# Editing a minibinder against a PadR family regulator

The target is a PadR family transcriptional regulator from an Acidobacteriota bacterium.

Target sequence: MRTRAFLNSELLPGTLEMLILKTLNRGPAHGYAIARHLERTSKEVLRIGESSLYPALQRLLLNGFVRAEWGESELKRRVRIYRISPLGRKHLEQQAESFARLIDAIALVMEES

Starting binder: PRLSPAERRARVRRLTRLAREFRRRGGESSITPQLQALAAVARVLSADDDDGDEVDDRIVERLISIFESALSQ

Backbone model:
Amino acid sequence: MRTRAFLNSELLPGTLEMLILKTLNRGPAHGYAIARHLERTSKEVLRIGESSLYPALQRLLLNGFVRAEWGESELKRRVRIYRISPLGRKHLEQQAESFARLIDAIALVMEES
Amino acid sequence: PRLSPAERRARVRRLTRLAREFRRRGGESSITPQLQALAAVARVLSADDDDGDEVDDRIVERLISIFESALSQ
């Protein structure tokens, strides 16, 4: 086993939603493409299953951070295509800054040791 | 300070190597899963060279420092 995969339950609340927004900031995507991108860019450390992915997408939809419409996948199948909204971009910026502050604090504690 | 795309890629590669080394050496530590998850999040945030962000660069730099400190113990 090369790398231990992490489930969404090991992330701070809201981190998966932030990462989904980051992914959609690159362009619209359907759910499978979002999950594959996250797994690939994390070097398979993050494992995003349907039980974590779709509730997170639903919360993003309900809060107005993403929008969805029907489109076609690479296999010419009808799929739901998600896109980030302007409100979602603002939320992504806020969440990334909050994450950065957490990392800064951890680094400072480690340096004081 | 803003990194060039090449500098950003080099920092992400360094973070990736340090995280891999920490997992190999410290594999049974209770903090290992959390540090690996943080590094994974940072890699996702820094994945798009075209949209470089000072916040993302700060995150990667600080995680490098965290892993360097952890490996020196």
């Amino acid at each position: 086993m090369r790398t231990r995969a992490f489930l969404n339950s090991e992330l701070l609340p809201g981190t998966l939603e932030m990462l989904i927004l980051k992914t959609l900031n690159r362009g619209p995507a359907h759910g499978y493409a979002i999950a594959r991108h996250l797994e690939r860019t994390s070097k398979e450390v993050l494992r995003i299953g349907e039980s974590s992915l779709y509730p997170a997408l639903q919360r993003l939809l309900l809060n107005g951070f993403v929008r969805a419409e029907w489109g076609e996948s690479e296999l010419k199948r009808r799929v739901r295509i998600y896109r980030i909204s302007p409100l979602g971009r603002k939320h992504l910026e806020q969440q990334a800054e909050s994450f950065a502050r957490l990392i800064d604090a951890i680094a400072l504690v480690m340096e004081e040791s | 300070p803003r990194l060039s795309p090449a500098e950003r890629r080099a920092r992400v590669r360094r973070l990736t190597r340090l995280a891999r080394e920490f997992r190999r050496r410290g594999g049974e530590s209770s903090i290992t899963p959390q540090l690996q998850a943080l590094a994974a999040v940072a890699r996702v945030l820094s994945a798009d060279d075209d949209d470089g962000d000072e916040v993302d660069d700060r995150i990667v730099e600080r995680l490098i420092s965290i892993f360097e400190s952890a490996l020196s113990q």

All structures and outcomes here come from computer predictions, not from laboratory measurements.

## The binder's helical face

Problem: The starting binder is the first reference. How does a mutant fare with serine in place of Gln36, valine in place of Leu38, tyrosine in place of Arg43 and lysine in place of Arg58?

Solution: It is predicted to be very damaging. Ser36 loses target Phe6, and the shorter Val38 keeps target Ile103 but loses Phe99. Tyr43 lacks arginine's hydrogen bond to the target's Ser42 backbone. Lys58, though still positive, drops the salt bridges to target Glu97 and Asp104. Any of these losses could contribute.

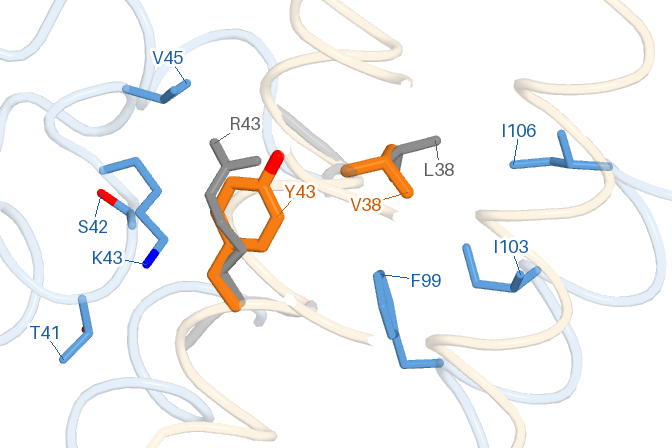
Binder Tyr43 and Val38 with target Ser42, Lys43, Phe99 and Ile103 (old side chains gray, new orange, target blue). Each close-up shows one of several predicted models, with close polar atoms joined by dashes; the text goes by what most predictions agree on, which may be fewer bonds.

Problem: What follows from isoleucine in place of Arg23, aspartate in place of Pro33, glutamine in place of Arg43 and tyrosine in place of Leu45?

Solution: The mutant scores far below the reference, and its placement is uncertain. Leu45 normally nestles against target Met18, Leu19, Lys22 and Phe99, where tyrosine may be too bulky, but the edits cannot be separated.

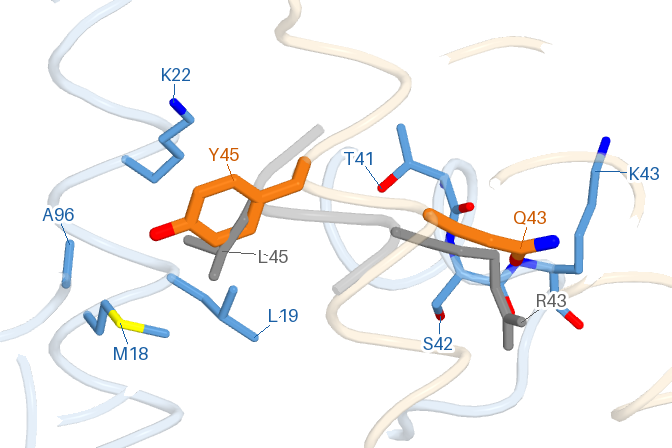
Binder Tyr45 and Gln43 with target Met18, Leu19, Lys22, Ser42 and Lys43.

Problem: What does aspartate in place of Leu63 do?

Solution: Predicted affinity falls sharply. Leu63 on helix 3 rests against target Ile103, whereas Asp63 meets target Tyr32 in a shifted complex. Binder Val44, Ala47 and Val55 lose contacts, and new ones from Arg2 and Arg11 do not compensate. Burying a charge against isoleucine is probably too costly.

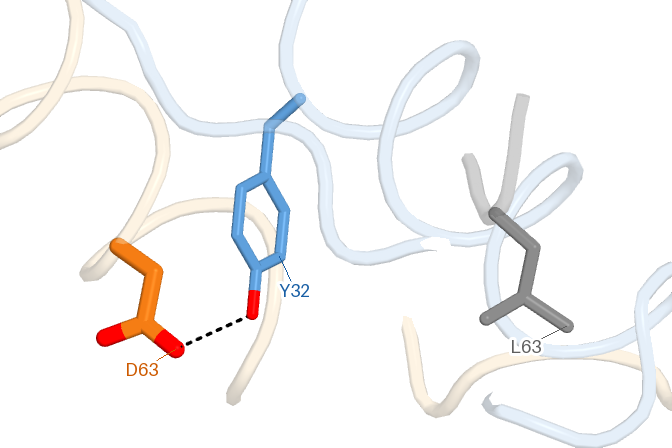
Aspartate in place of binder Leu63 beside target Tyr32, with the reference overlaid on the mutant's pose.

Problem: What happens with phenylalanine in place of Ala40 and tyrosine in place of each of Val41, Arg58 and Arg62?

Solution: The set is computed to be highly unfavorable, and no reliable complex emerges. Ala40 normally fits against target Val45 and Leu46, and Val41 against target Thr15, Leu19 and Phe99. Rings may crowd these sites, while removing both arginines sacrifices their salt bridges.

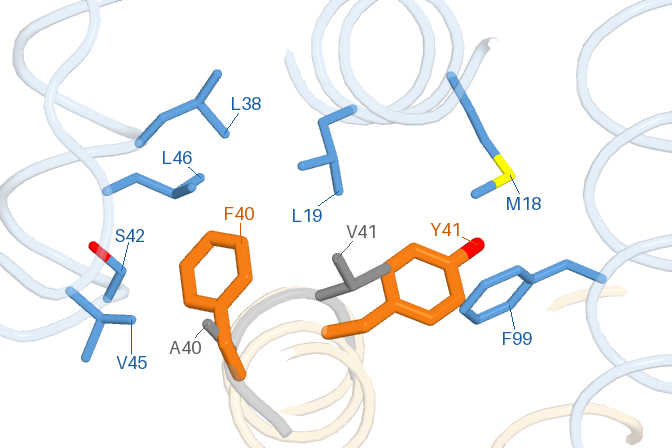
Binder Tyr41 and Phe40 with target Leu19, Val45, Leu46 and Phe99.

Problem: How does the binder respond to isoleucine in place of Val44, lysine in place of Arg62, alanine in place of Leu63 and glycine in place of Ser65?

Solution: The combination is predicted to be harmful. Ile44 keeps valine's partners, target Leu19, Leu38, Thr41 and Ser42. However, Ala63 only grazes target Ile103, and salt bridges to target Asp104 vanish at binder positions 58 and 62. Thinner packing may be responsible, and glycine may also loosen helix 3.

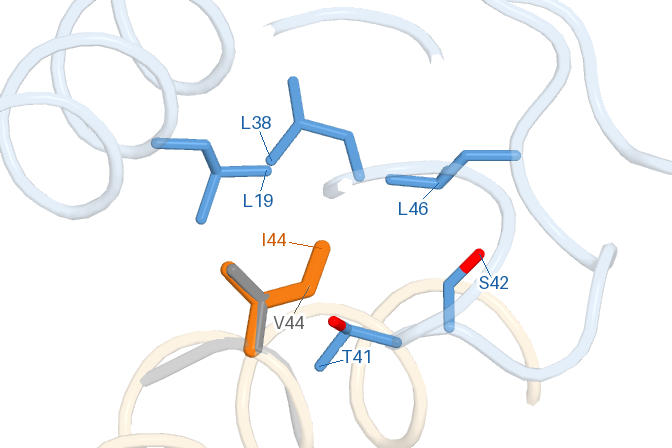
Isoleucine in place of binder Val44, with target Leu19, Leu38, Thr41 and Ser42.

Problem: What comes of valine in place of Leu38, glycine in place of Ala40, aspartate in place of Val44 and methionine in place of Asp56?

Solution: Predicted affinity falls steeply, with no dependable binding arrangement. Asp44 would bring charge to target Leu19 and Leu38, Met56 cannot form aspartate's salt bridge with target Lys22, and the other edits trim hydrophobic surface. No single cause is isolated.

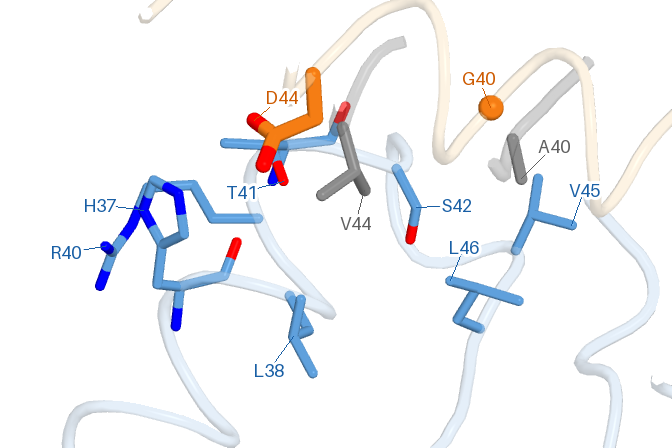
Binder Asp44 and Gly40, overlaid on the reference pose, with target Leu38, Thr41, Ser42, Val45 and Leu46.

## Around the target's Ile103

Problem: What is the effect of glutamine in place of Arg62?

Solution: It is predicted to be tolerated, and the reference stays. Arg62 lies against target Ile103, Asp104 and Ala107 and forms a salt bridge with Asp104; glutamine merely brushes them. That bridge appears dispensable, perhaps because binder Arg58 can also pair with Asp104.

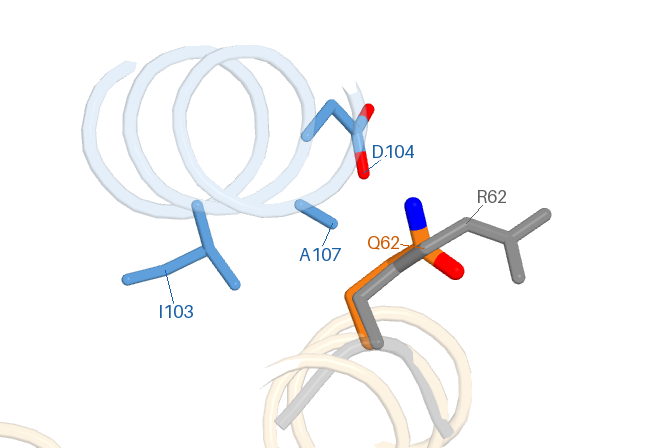
Glutamine in place of binder Arg62, with target Ile103, Asp104 and Ala107.

Problem: What about tryptophan in place of Leu38?

Solution: This edit is predicted to be advantageous, and the mutant becomes the reference. Tryptophan on helix 2 keeps leucine's contacts with target Phe99 and Ile103 and also reaches Ile106. Its broad ring probably covers this hydrophobic patch more fully.

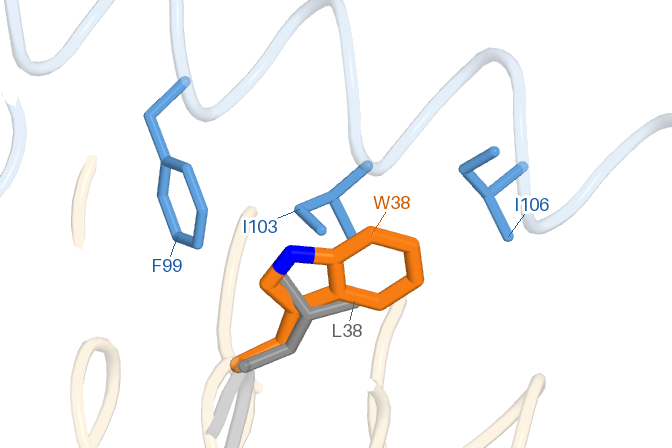
Tryptophan in place of binder Leu38, with target Phe99, Ile103 and Ile106.

## Helix 2 and the end of helix 3

Problem: With Trp38 carried forward, how does leucine in place of Ala40 fare?

Solution: It is computed to be strongly unfavorable. Both side chains touch target Ser42, Val45 and Leu46, so the contacts alone do not explain the drop. A plausible inference is that the helix sits too close here to admit a large side chain.

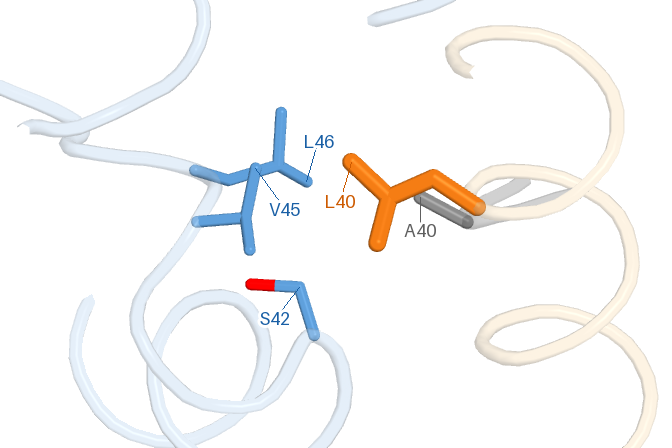
Leucine in place of binder Ala40, with target Ser42, Val45 and Leu46.

Problem: What does arginine in place of Ser69 do?

Solution: The mutant scores level with the reference and is not kept. Serine has no consistent partner, while the longer arginine reaches target Glu111. The charges are complementary, but a contact at this edge may be too exposed to add much.

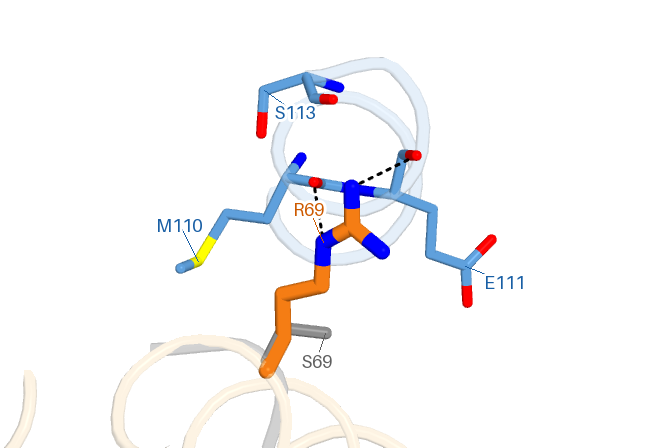
Arginine in place of binder Ser69, with target Met110, Glu111 and Ser113.

Problem: What results from phenylalanine in place of Leu45, leucine in place of Asp48, valine in place of Ile59 and alanine in place of Ser69?

Solution: Together they are predicted to be very harmful. Phe45 trades target Phe99 for Ala96 and loses the backbone hydrogen bond to target Lys22. Val59 retains target Phe99 and Ala100, and Ala69 stays clear. Leu48 gains packing against target Lys22, Arg26 and His37, and binder Asp49 pairs with Lys22, evidently without compensating. A poor fit at position 45 is one possible cause.

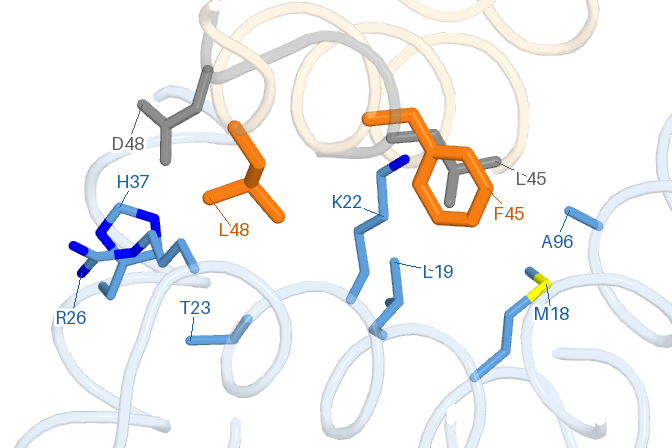
Binder Phe45 and Leu48 with target Met18, Leu19, Lys22, Arg26, His37 and Ala96.

Problem: How does isoleucine in place of Val41 compare?

Solution: It is predicted to be harmless, but is not adopted. Isoleucine meets the same target residues, Thr15, Leu19 and Phe99, although binder Leu45 loses target Leu19 and binder Ala47 loses target Thr41. The site seems to accept a slightly larger branched side chain without rewarding it.

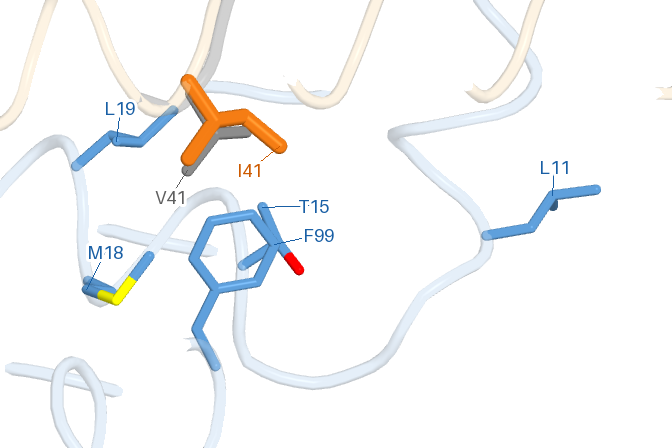
Isoleucine in place of binder Val41, with target Thr15, Leu19 and Phe99.

Problem: What happens with tyrosine in place of Trp38?

Solution: Predicted affinity holds steady, so the reference keeps tryptophan. Tyrosine also covers target Phe99, Ile103 and Ile106, and adds Leu102. Either aromatic ring apparently suits this patch.

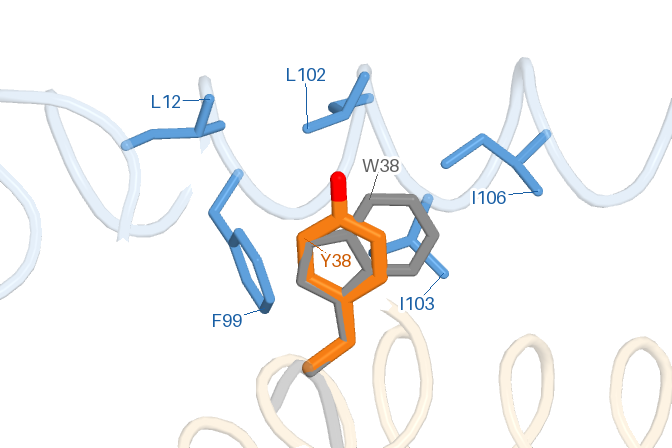
Tyrosine in place of binder Trp38, with target Phe99, Leu102, Ile103 and Ile106.

## The rim and the hydrophobic center

Problem: What follows from alanine in place of Gln36, leucine in place of Arg62, proline in place of Ser65 and tyrosine in place of Ile66?

Solution: The mutant scores far below the reference and cannot be placed with confidence. In the reference, Ser65 hydrogen-bonds to target Glu111, and Ile66 fits against target Ile106, Ala107 and Met110. Proline could disrupt helix 3 and tyrosine could crowd its site, though neither is tested alone.

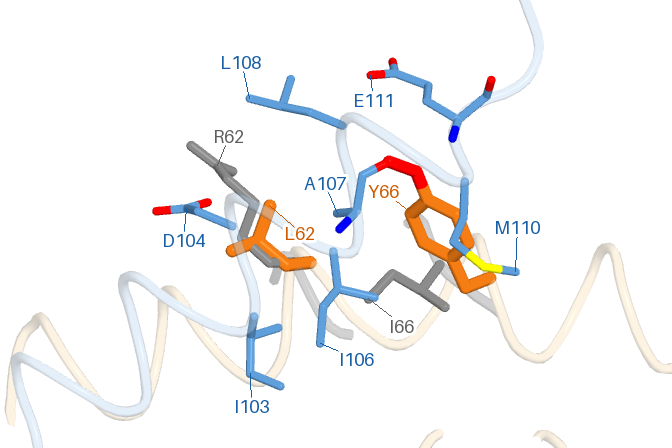
Binder Tyr66 and Leu62 with target Asp104, Ile106, Ala107 and Met110.

Problem: What comes of glutamate in place of Pro33, alanine in place of Val41, asparagine in place of Asp48 and phenylalanine in place of Leu63?

Solution: The set is predicted to be severely damaging. Glu33 gains a salt bridge with target Arg4 but sits near the like-charged target Glu10. Ala41 loses target Thr15, and Asn48 gives up a faint contact with target Arg26. Phe63 still meets target Ile103, but binder Trp38 no longer does. Disturbed central packing may outweigh the contacts gained.

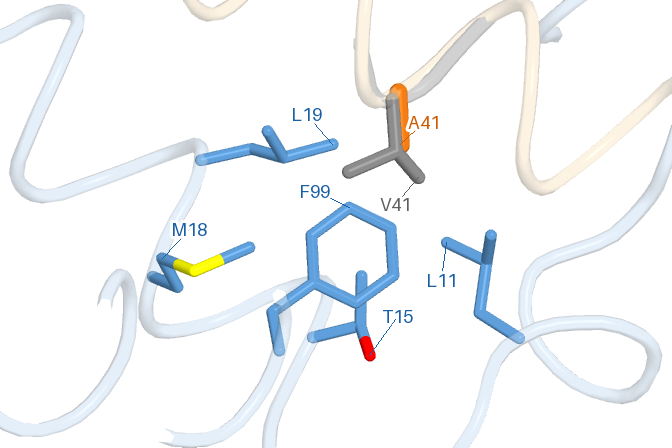
Alanine in place of binder Val41, with target Thr15, Leu19 and Phe99.

Problem: How does a mutant fare with asparagine in place of Pro33, glutamate in place of Gln36, tyrosine in place of Trp38 and arginine in place of Ser69?

Solution: Predicted affinity rises, and all four edits enter the new reference. Asn33 keeps target Phe6, Glu36 settles against target Val45, which glutamine only skims, and Tyr38 adds target Leu102. Arg69 now lies against target Met110 and Glu111 and hydrogen-bonds to their backbone. Tyr38 and Arg69 are each neutral alone, so the gain may come from the other edits or from the combination.

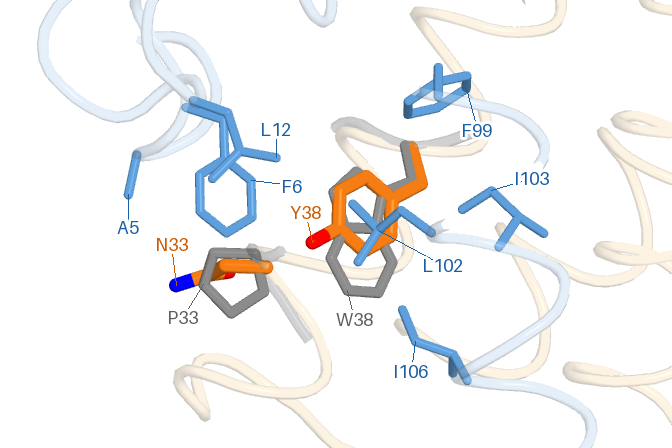
Binder Tyr38 and Asn33 with target Phe6, Phe99, Leu102, Ile103 and Ile106.

Problem: What does glutamate in place of Leu45 do?

Solution: It is computed to be highly unfavorable and is discarded. Glutamate keeps target Met18, Leu19 and Lys22, including the backbone hydrogen bond, but loses Phe99, while binder Asp48 loses its packing against target Arg26. Despite the nearby lysine, this largely hydrophobic site probably penalizes a buried charge.

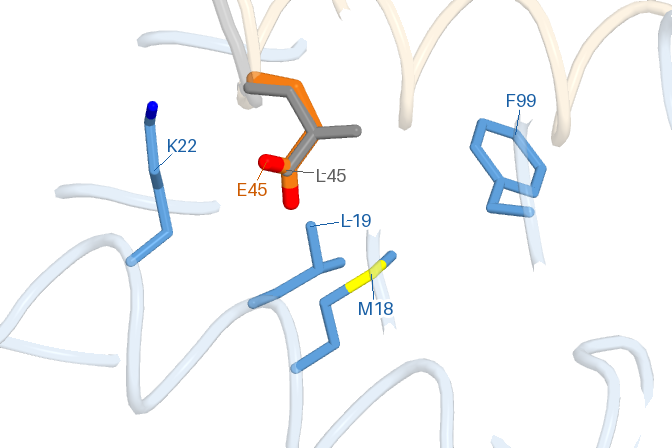
Glutamate in place of binder Leu45, with target Met18, Leu19, Lys22 and Phe99.

## The whole interface

The best design by prediction differs from the start at Asn33, Glu36, Tyr38 and Arg69.

Final binder: PRLSPAERRARVRRLTRLAREFRRRGGESSITNQLEAYAAVARVLSADDDDGDEVDDRIVERLISIFERALSQ

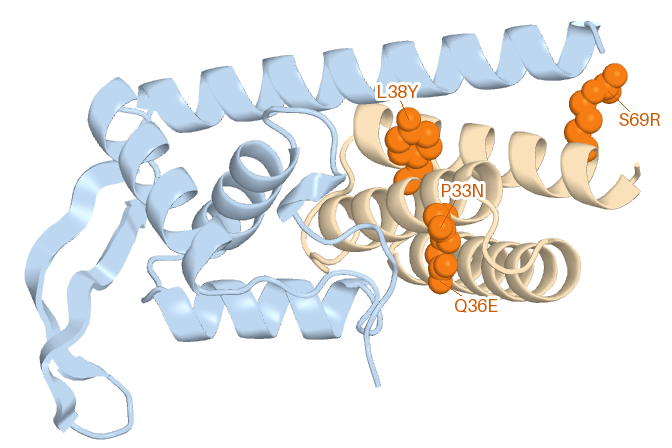
The final complex, with the target pale blue, the binder pale orange and the changed side chains as orange spheres.

The predictions favor a closely fitted hydrophobic center. Binder position 38 does best with tryptophan or tyrosine over target Phe99, Ile103 and Ile106. Position 40 favors small alanine against target Val45 and Leu46, and position 41 accepts valine or isoleucine beside target Leu19. Leucine is preferred at 45, against target Met18, Leu19 and Phe99, and at 63, against target Ile103. Binder Val44, Ile59 and Ile66 complete this surface, though none is edited alone.

Around it, the favored design pairs binder Asp48 with target Arg26, binder Asp56 with target Lys22, and binder Arg58 with target Glu97 and Asp104. Binder Arg43 and Arg69 hydrogen-bond to the target's backbone. Some polar positions are forgiving, since 62 accepts glutamine and 69 takes serine or arginine.

Above all, the predictions argue against acidic side chains at binder positions 45 and 63, and against bulk at position 40.